User: The target is an ester cyclase from Micrococcales: METAEKAVVRRFYEIAGRPEDLDEVVAPDLKGHAGAGSDLAELKASLASFLVPFPDLTPELRYLVQEDDLVSVWLTYTATHQADFAGVPASGRRVKFAEWDLMRVRDGKIVEITQYCDLFTIMSQIGALPTAAPA

The starting binder is a nanobody: QVQLVESGGGSVQAGGSLRLSCAASGYTVLIFKMAWFRQAPGKGDERVAVINYDGSYINYADSVKGRFTISQDNAKNTVYLQMNSLKPEDTALYYCASSGYGMFSSGYDNWGQGTQVTVSS

The predicted pose of the binder on its target:
Amino acid sequence: METAEKAVVRRFYEIAGRPEDLDEVVAPDLKGHAGAGSDLAELKASLASFLVPFPDLTPELRYLVQEDDLVSVWLTYTATHQADFAGVPASGRRVKFAEWDLMRVRDGKIVEITQYCDLFTIMSQIGALPTAAPA
Amino acid sequence: QVQLVESGGGSVQAGGSLRLSCAASGYTVLIFKMAWFRQAPGKGDERVAVINYDGSYINYADSVKGRFTISQDNAKNTVYLQMNSLKPEDTALYYCASSGYGMFSSGYDNWGQGTQVTVSS
């Protein structure tokens, strides 16, 4: 039987394509790593910005692992590069990349997120690798 | 990796202005978000301003809202912090930081060494 915490986390990915609805599963005073100052408004803005070049972003959750109130997620995303991203014009290319997230869940809400998104793979797949080694 | 170098710090009287710069070099296409932090003696770090890579999101700490402005020049891989109406409590070591691995994360991968701002009464 799946825990309540894992169910909240699965719901997050189900509605991430609609950032305006994230209040359902994310606390408004969401905390970043080491209390560096993040909140739900910042998360919504970041996701909305990412959905402009990748509006068909689709998650596939591979693993959810839980200890206490922490849920670790390993997933892949697929998307089509349909608008400017990091200075690279729409390429029309399909991207597939991995993401690792660690989420703390309390009282039915995500209160903390740490994310590692494989941005290098996205940039490689759209043809925008960095130039030769810097100095 | 990304290297961050701050400049523009110094001493100023209350009510004055300073403009800080944070120049990024290296693999700068990996920068998703840039921020300014400050650390006053005996206090923890405070994020004073943040801007995402396309400029579509900007936010400020309540303590500086209306007085500080973050901006960016992506052609120069540089972010700025315009600090107006400075107060003695703004005295701190100011750092820039960048995040390159997450649209959901508030974590920062790279940190500058900081530039000192001293505001005298």

Where does it sit?

Model: Its CDR3 loop reaches into a largely hydrophobic pocket lined by target Phe12, Leu43, Leu47, Phe50 and Gln115. CDR1, CDR2 and part of the framework meet the surrounding surface, including the target helix bearing Glu42, Ser46 and Ser49. Numbering is sequential along each chain and follows no antibody scheme. All structures and outcomes here are computed rather than measured, with binding judged by scoring modelled interfaces.

User: Binder Lys33 forms a salt bridge with target Glu42. What does K33P do?

Model: It is expected to hurt badly, so the starting design remains the running best. The mutant cannot be placed reliably on the target. Proline removes the positive charge and may also distort the backbone, and either could be responsible.

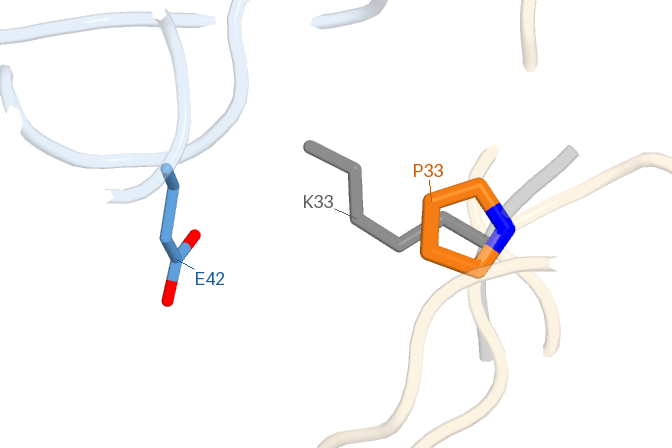
Close-up of K33P near target Glu42, with the old side chain gray, the new one orange and target residues blue. In every panel, a dashed line is a polar contact in that particular model; the description keeps to bonds found in a majority of the models.

User: What about S106L? That CDR3 serine touches target Gly32 and hydrogen-bonds to its backbone.

Model: This mutant is superior by the score and becomes the running best. Leu106 rests against target Ile113 and makes a backbone hydrogen bond with target His33, while binder Tyr57 and Asn59 gain hydrogen bonds to target Asp39. Leucine probably reaches nonpolar surface that serine cannot cover.

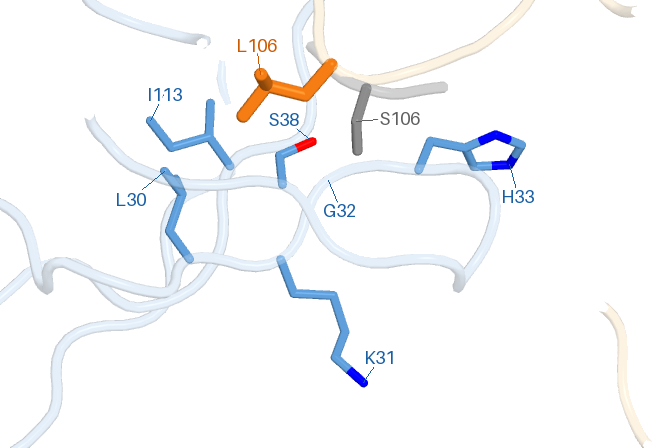
S106L with target Gly32, His33 and Ile113.

User: In CDR1, Tyr27 lies against target Pro130. How does Y27N fare?

Model: The score is essentially unchanged, and Tyr27 stays. Asn27 has no lasting contact, and binder Leu30 leaves target Leu119, so these peripheral contacts seem to matter little in this design.

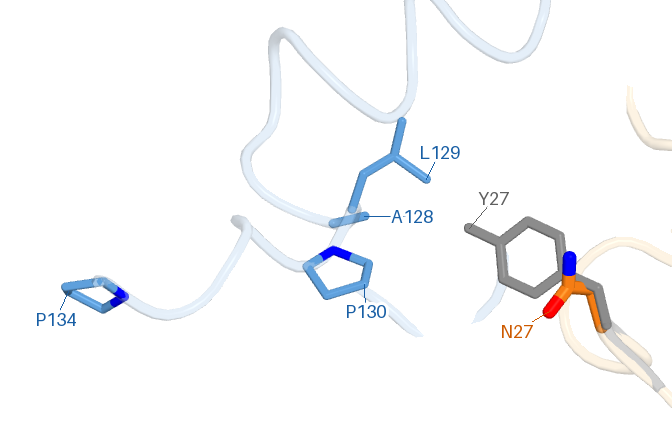
Y27N with target Pro130 and Pro134.

User: Suppose M34T, L106F and D109Q come together. Of these binder residues, only Leu106 engages the target, at His33 and Ile113.

Model: The combination is expected to hurt and is dropped. Phe106 meets target Leu30, Gly32 and Leu43, while the other two still make no steady contact. The binder shifts, moving its Phe32 from target Ser46 and Ser49 to Phe85 and Leu119. The bulkier ring may force this, but its effect is not isolated.

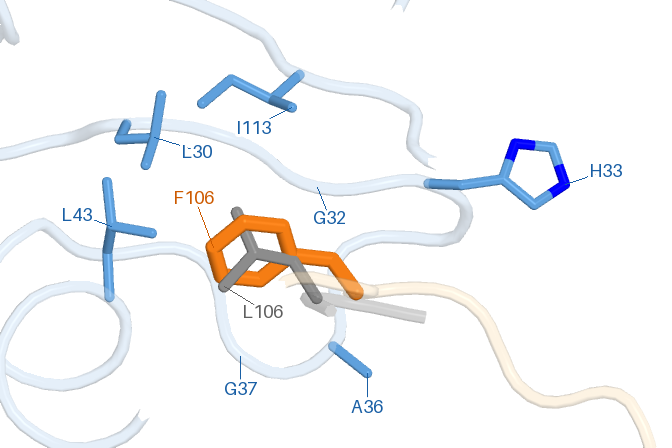
L106F among target Leu30, Gly32, Leu43 and Ile113.

User: And L106F with F32L and Y57I? Besides Leu106's contacts, binder Phe32 covers target Ser46 and Ser49, and binder Tyr57 lies along target Ala41, Glu42 and Ala45 while hydrogen-bonding to Asp39.

Model: That mutant is far inferior by the score and is discarded. No dependable binding arrangement emerges. Removing two aromatic rings from the same target helix may cost the binder its footing.

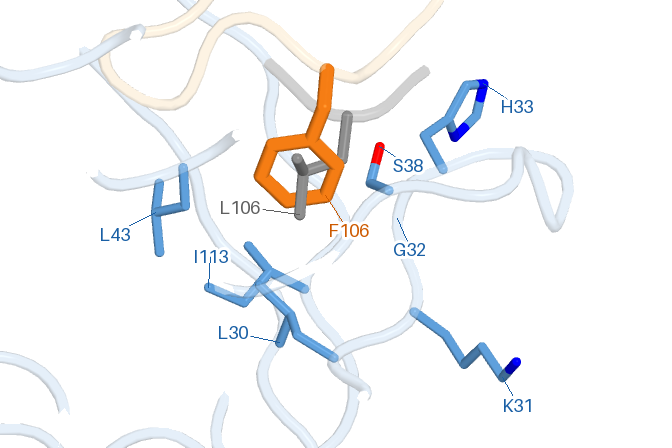
L106F beside target Gly32, His33 and Ile113.

User: Binder Met103 touches target Leu47, Phe50, Leu57 and Tyr77, with a backbone hydrogen bond to Leu47. What happens with M103P?

Model: It is expected to help, and joins S106L in the running best. Pro103 keeps that bond, adds a backbone hydrogen bond to target Ser46, and nestles against target Phe50, Tyr77 and Glu99, although binder Leu106 loses its bond to target His33. Proline plausibly stiffens the loop in a shape that suits the pocket.

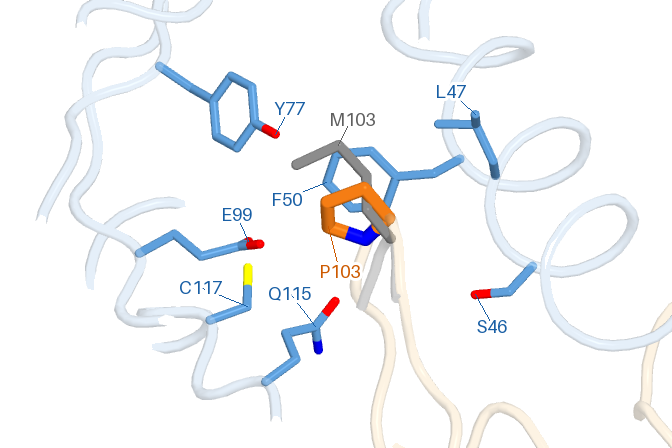
M103P with target Ser46, Leu47, Phe50 and Tyr77.

User: What of F32Y, Y57G and G100D? Binder Phe32 and Tyr57 hold their helix contacts, and binder Gly100 grazes target Leu119.

Model: By the score, this is far inferior, so none is kept. Tyr32 retains only target Ser46, and neither Gly57 nor Asp100 makes steady contact. Losing the ring at 57 is a likely cost, as is placing a charge near a leucine.

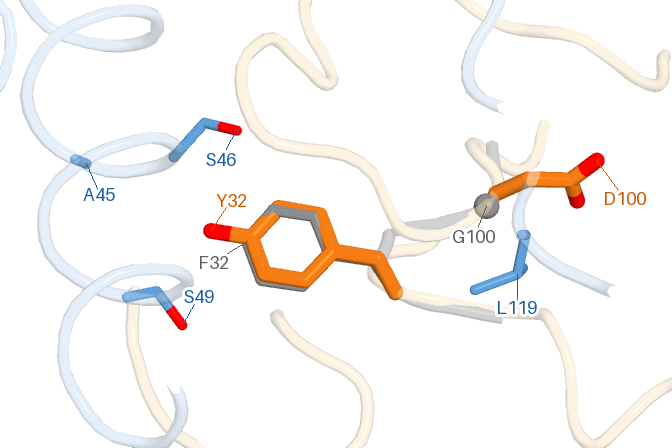
F32Y and G100D with target Ser46, Ser49 and Leu119.

User: Consider Y27K, Y57L and Y101W. Binder Tyr27 brushes target Pro130, Tyr57 lines the helix, and Tyr101 contacts target Phe85, Ala86 and Leu119.

Model: Together they are expected to hurt greatly, and the running best stands. Trp101 keeps the same partners, but Lys27 has none and Leu57 reaches only target Glu42. Binder Leu30 also leaves target Met123, and binder Asp54 loses its hydrogen bond to target Ser49. Thinner coverage of the helix may contribute.

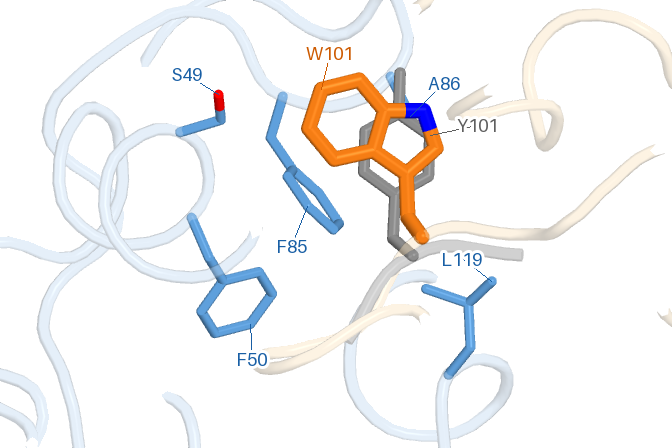
Y101W with target Phe85, Ala86 and Leu119.

User: Binder Ser105 hydrogen-bonds through its backbone to target Ser46 and Gln115. What does S105I change?

Model: It comes out about level by the score, so serine stays. Ile105 keeps the Ser46 bond and leans on Gln115, but some packing elsewhere disappears, including binder Phe32 against target Ser46. A position working mainly through its backbone may tolerate different side chains.

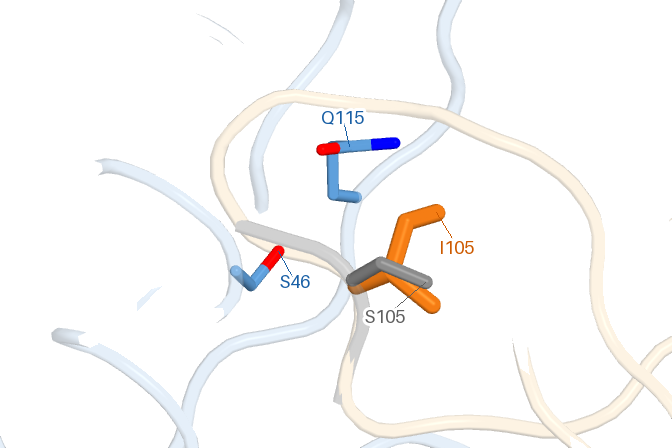
S105I with target Ser46 and Gln115.

User: How about V29D, L30F and F32Y in CDR1? Val29 skims target Ala86, Leu30 meets target Met123, and Phe32 covers target Ser46 and Ser49.

Model: The mutant is much inferior by the score and is set aside. The binder repositions, with Phe30 against target Phe85, Ala86 and Leu119, and Tyr32 also on Leu119. Binder Tyr101 loses Phe85 and Ala86, suggesting that the enlarged CDR1 competes with CDR3 for this target patch.

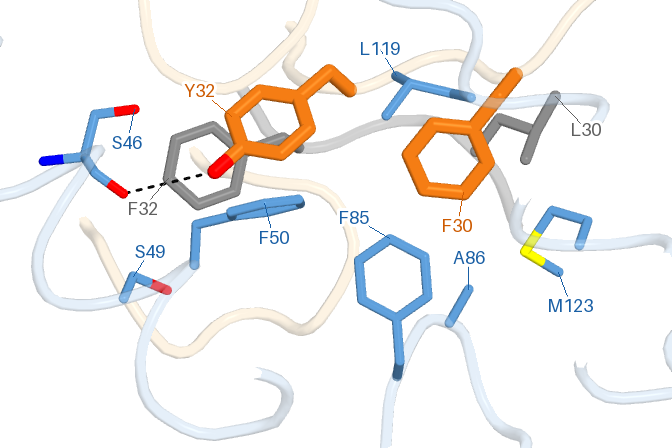
L30F and F32Y with target Ser46, Phe85, Ala86 and Leu119.

User: Take K33I, F104L and L106S. Binder Lys33 pairs with target Glu42. Phe104 contacts target Phe12, Tyr13, Ala16, Leu43, Leu47 and Gln115, and Leu106 touches target Leu30, Glu42, Leu43 and Ile113.

Model: These are expected to hurt severely and are not adopted. The prediction settles on no trustworthy placement. Losing both the salt bridge and the helpful Leu106 could account for that, so little can be concluded about F104L.

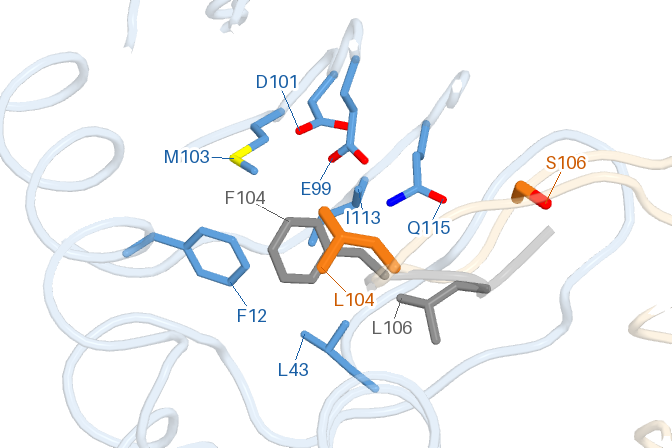
F104L and L106S with target Phe12, Leu43 and Ile113.

User: Binder Tyr108 rests on target Ala36. What follows from Y108W?

Model: Tryptophan is inferior by the score, so tyrosine remains. Trp108 gives up Ala36 and only grazes target His33, perhaps because the larger ring fits poorly against this loop.

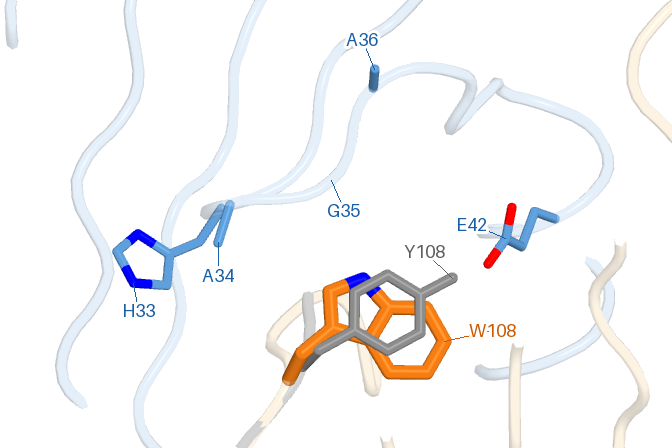
Y108W with target His33 and Ala36.

User: What does Y27N do in the current running best, where binder Tyr27 only brushes target Pro130?

Model: Here it is expected to hurt, and it is left out. Asn27 brushes Pro130 too, so the contacts do not explain the result. A substitution that is neutral in one background need not be in another.

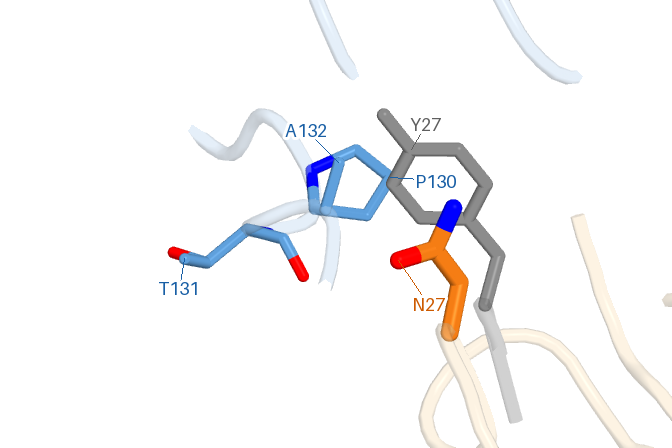
Y27N with target Pro130, Thr131 and Ala132.

User: And S99G, G100Y and F104L? Binder Ser99 has no steady partner, Gly100 grazes target Leu119, and Phe104 fills the pocket, its backbone hydrogen-bonded to target Gln115.

Model: This mutant is superior by the score, and all three enter the running best. Gly99 makes no steady contact, but Tyr100 lies against target Leu119. Leu104 keeps the backbone bond and touches target Phe12, Leu43, Ile113 and Gln115, while binder Pro103 gains target Leu57. Covering Leu119 with a ring may help, though no single substitution can take the credit.

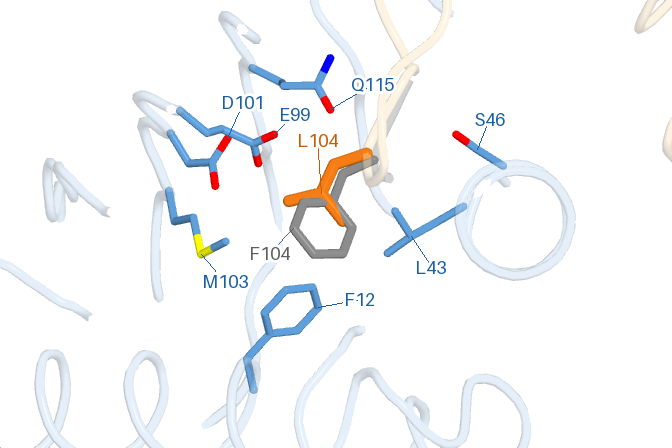
F104L with target Phe12, Leu43 and Gln115.

User: Binder Phe32 still covers target Ser46 and Ser49. What about F32T alone?

Model: It is expected to hurt a great deal, so phenylalanine stays. Threonine makes no lasting contact, and binder Ser56 loses a hydrogen bond to target Ser49. The short side chain probably cannot span the gap to the helix.

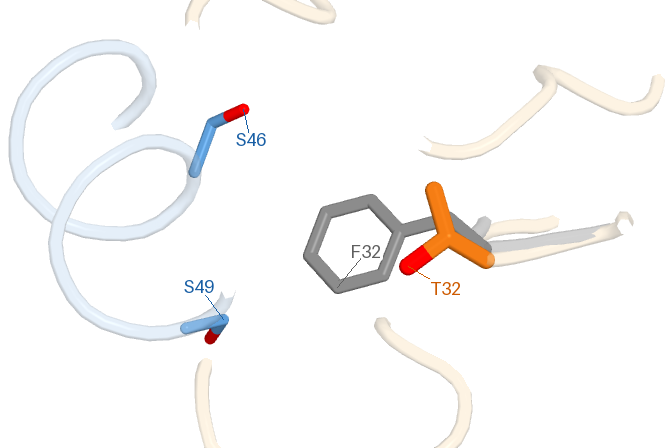
F32T with target Ser46 and Ser49.

User: What if F32A, Y57F and Y100G are combined? Binder Phe32 and Tyr57 line the helix, and Tyr100 touches target Leu119.

Model: The result is far inferior by the score and is not carried forward. Ala32 and Gly100 lose their contacts, whereas Phe57 keeps target Ala41, Glu42 and Ala45. Given F32T, shrinking position 32 may be enough to explain it.

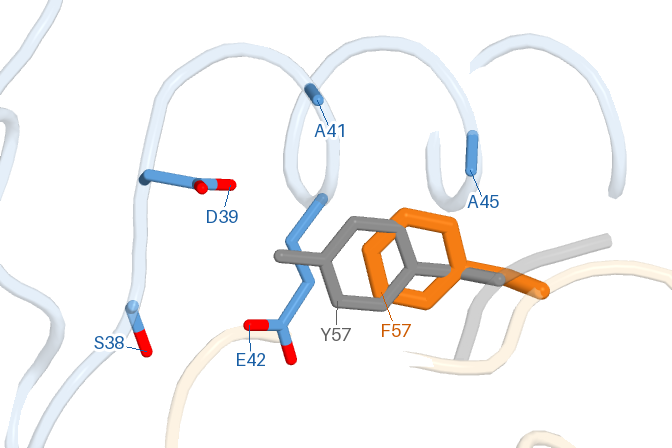
Y57F with target Ala41, Glu42 and Ala45.

User: How do Y53K, Y57F and L104F fare? Binder Tyr53 now has no steady partner, Tyr57 lines the helix, and Leu104 occupies the pocket.

Model: They make no appreciable difference to the score, leaving the running best unchanged. Lys53 stays unengaged and Phe57 keeps the helix contacts. Phe104 reaches further, to target Tyr13, Ala16, Leu47 and Asp101. The pocket apparently accepts leucine or phenylalanine, and the hydroxyl at 57 seems dispensable.

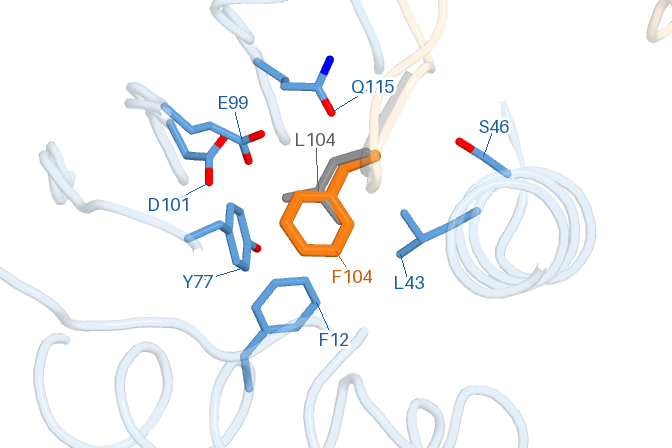
L104F with target Phe12, Leu43, Asp101 and Gln115.

User: What about D54Y, L104Y and S105D? Binder Asp54 hydrogen-bonds to target Ser49, Leu104 sits in the pocket, and the Ser105 backbone bonds to target Ser46.

Model: The set is expected to hurt and is not kept. Tyr54 trades its hydrogen bond for glancing contacts. Tyr104 hydrogen-bonds to target Tyr77, and Asp105 adds a backbone bond to target Gln115. However, binder Pro103 loses target Leu57 and Tyr77, and binder Tyr100 loses target Leu119. The new polar groups may unsettle the loop's packing.

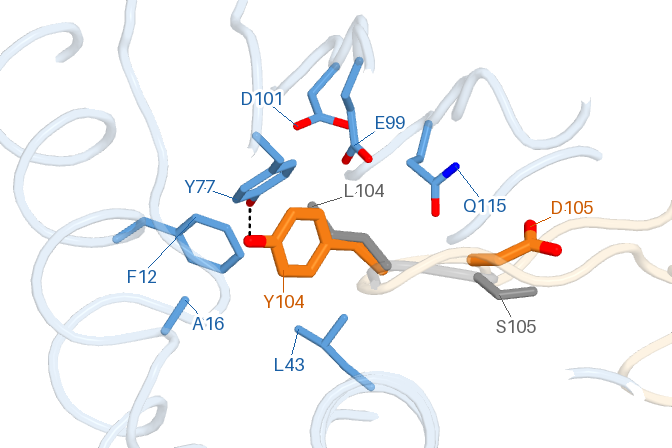
L104Y and S105D with target Phe12, Tyr77 and Gln115.

User: Which design is best overall?

Model: The one carrying S99G, G100Y, M103P, F104L and S106L. It is far superior to the start by the score, and its interface is predicted with confidence: QVQLVESGGGSVQAGGSLRLSCAASGYTVLIFKMAWFRQAPGKGDERVAVINYDGSYINYADSVKGRFTISQDNAKNTVYLQMNSLKPEDTALYYCASGYYGPLSLGYDNWGQGTQVTVSS

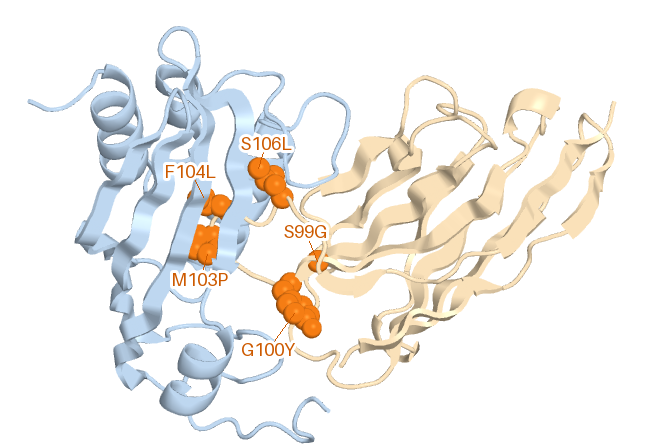
The whole final complex, with the target pale blue, the binder pale orange and side chains that differ from the start as orange spheres.

User: What does this target want from a binder?

Model: The predictions favor a nonpolar CDR3 tip in the pocket, held by backbone hydrogen bonds to target Ser46, Leu47 and Gln115. Binder Pro103 and Leu106 each have support from a single substitution. Position 104 appears to take leucine or phenylalanine, and 105 serine or isoleucine. Binder Tyr100 and Tyr101 cover target Leu119, though their separate contributions are unknown.

Along the target helix, they favor binder Phe32 over target Ser46 and Ser49, positive binder Lys33 and Arg47 beside target Glu42, and probably an aromatic ring at binder position 57. Small polar residues, binder Asp54 and Ser56, supply hydrogen bonds to target Ser49.

They disfavor a small side chain at binder position 32, proline at 33, tryptophan at 108 and, with Pro103 present, asparagine at 27. Less certainly, since the evidence comes from combined substitutions, they argue against removing the ring at 57, enlarging 30 and 32, placing phenylalanine at 106, or making the CDR3 tip more polar.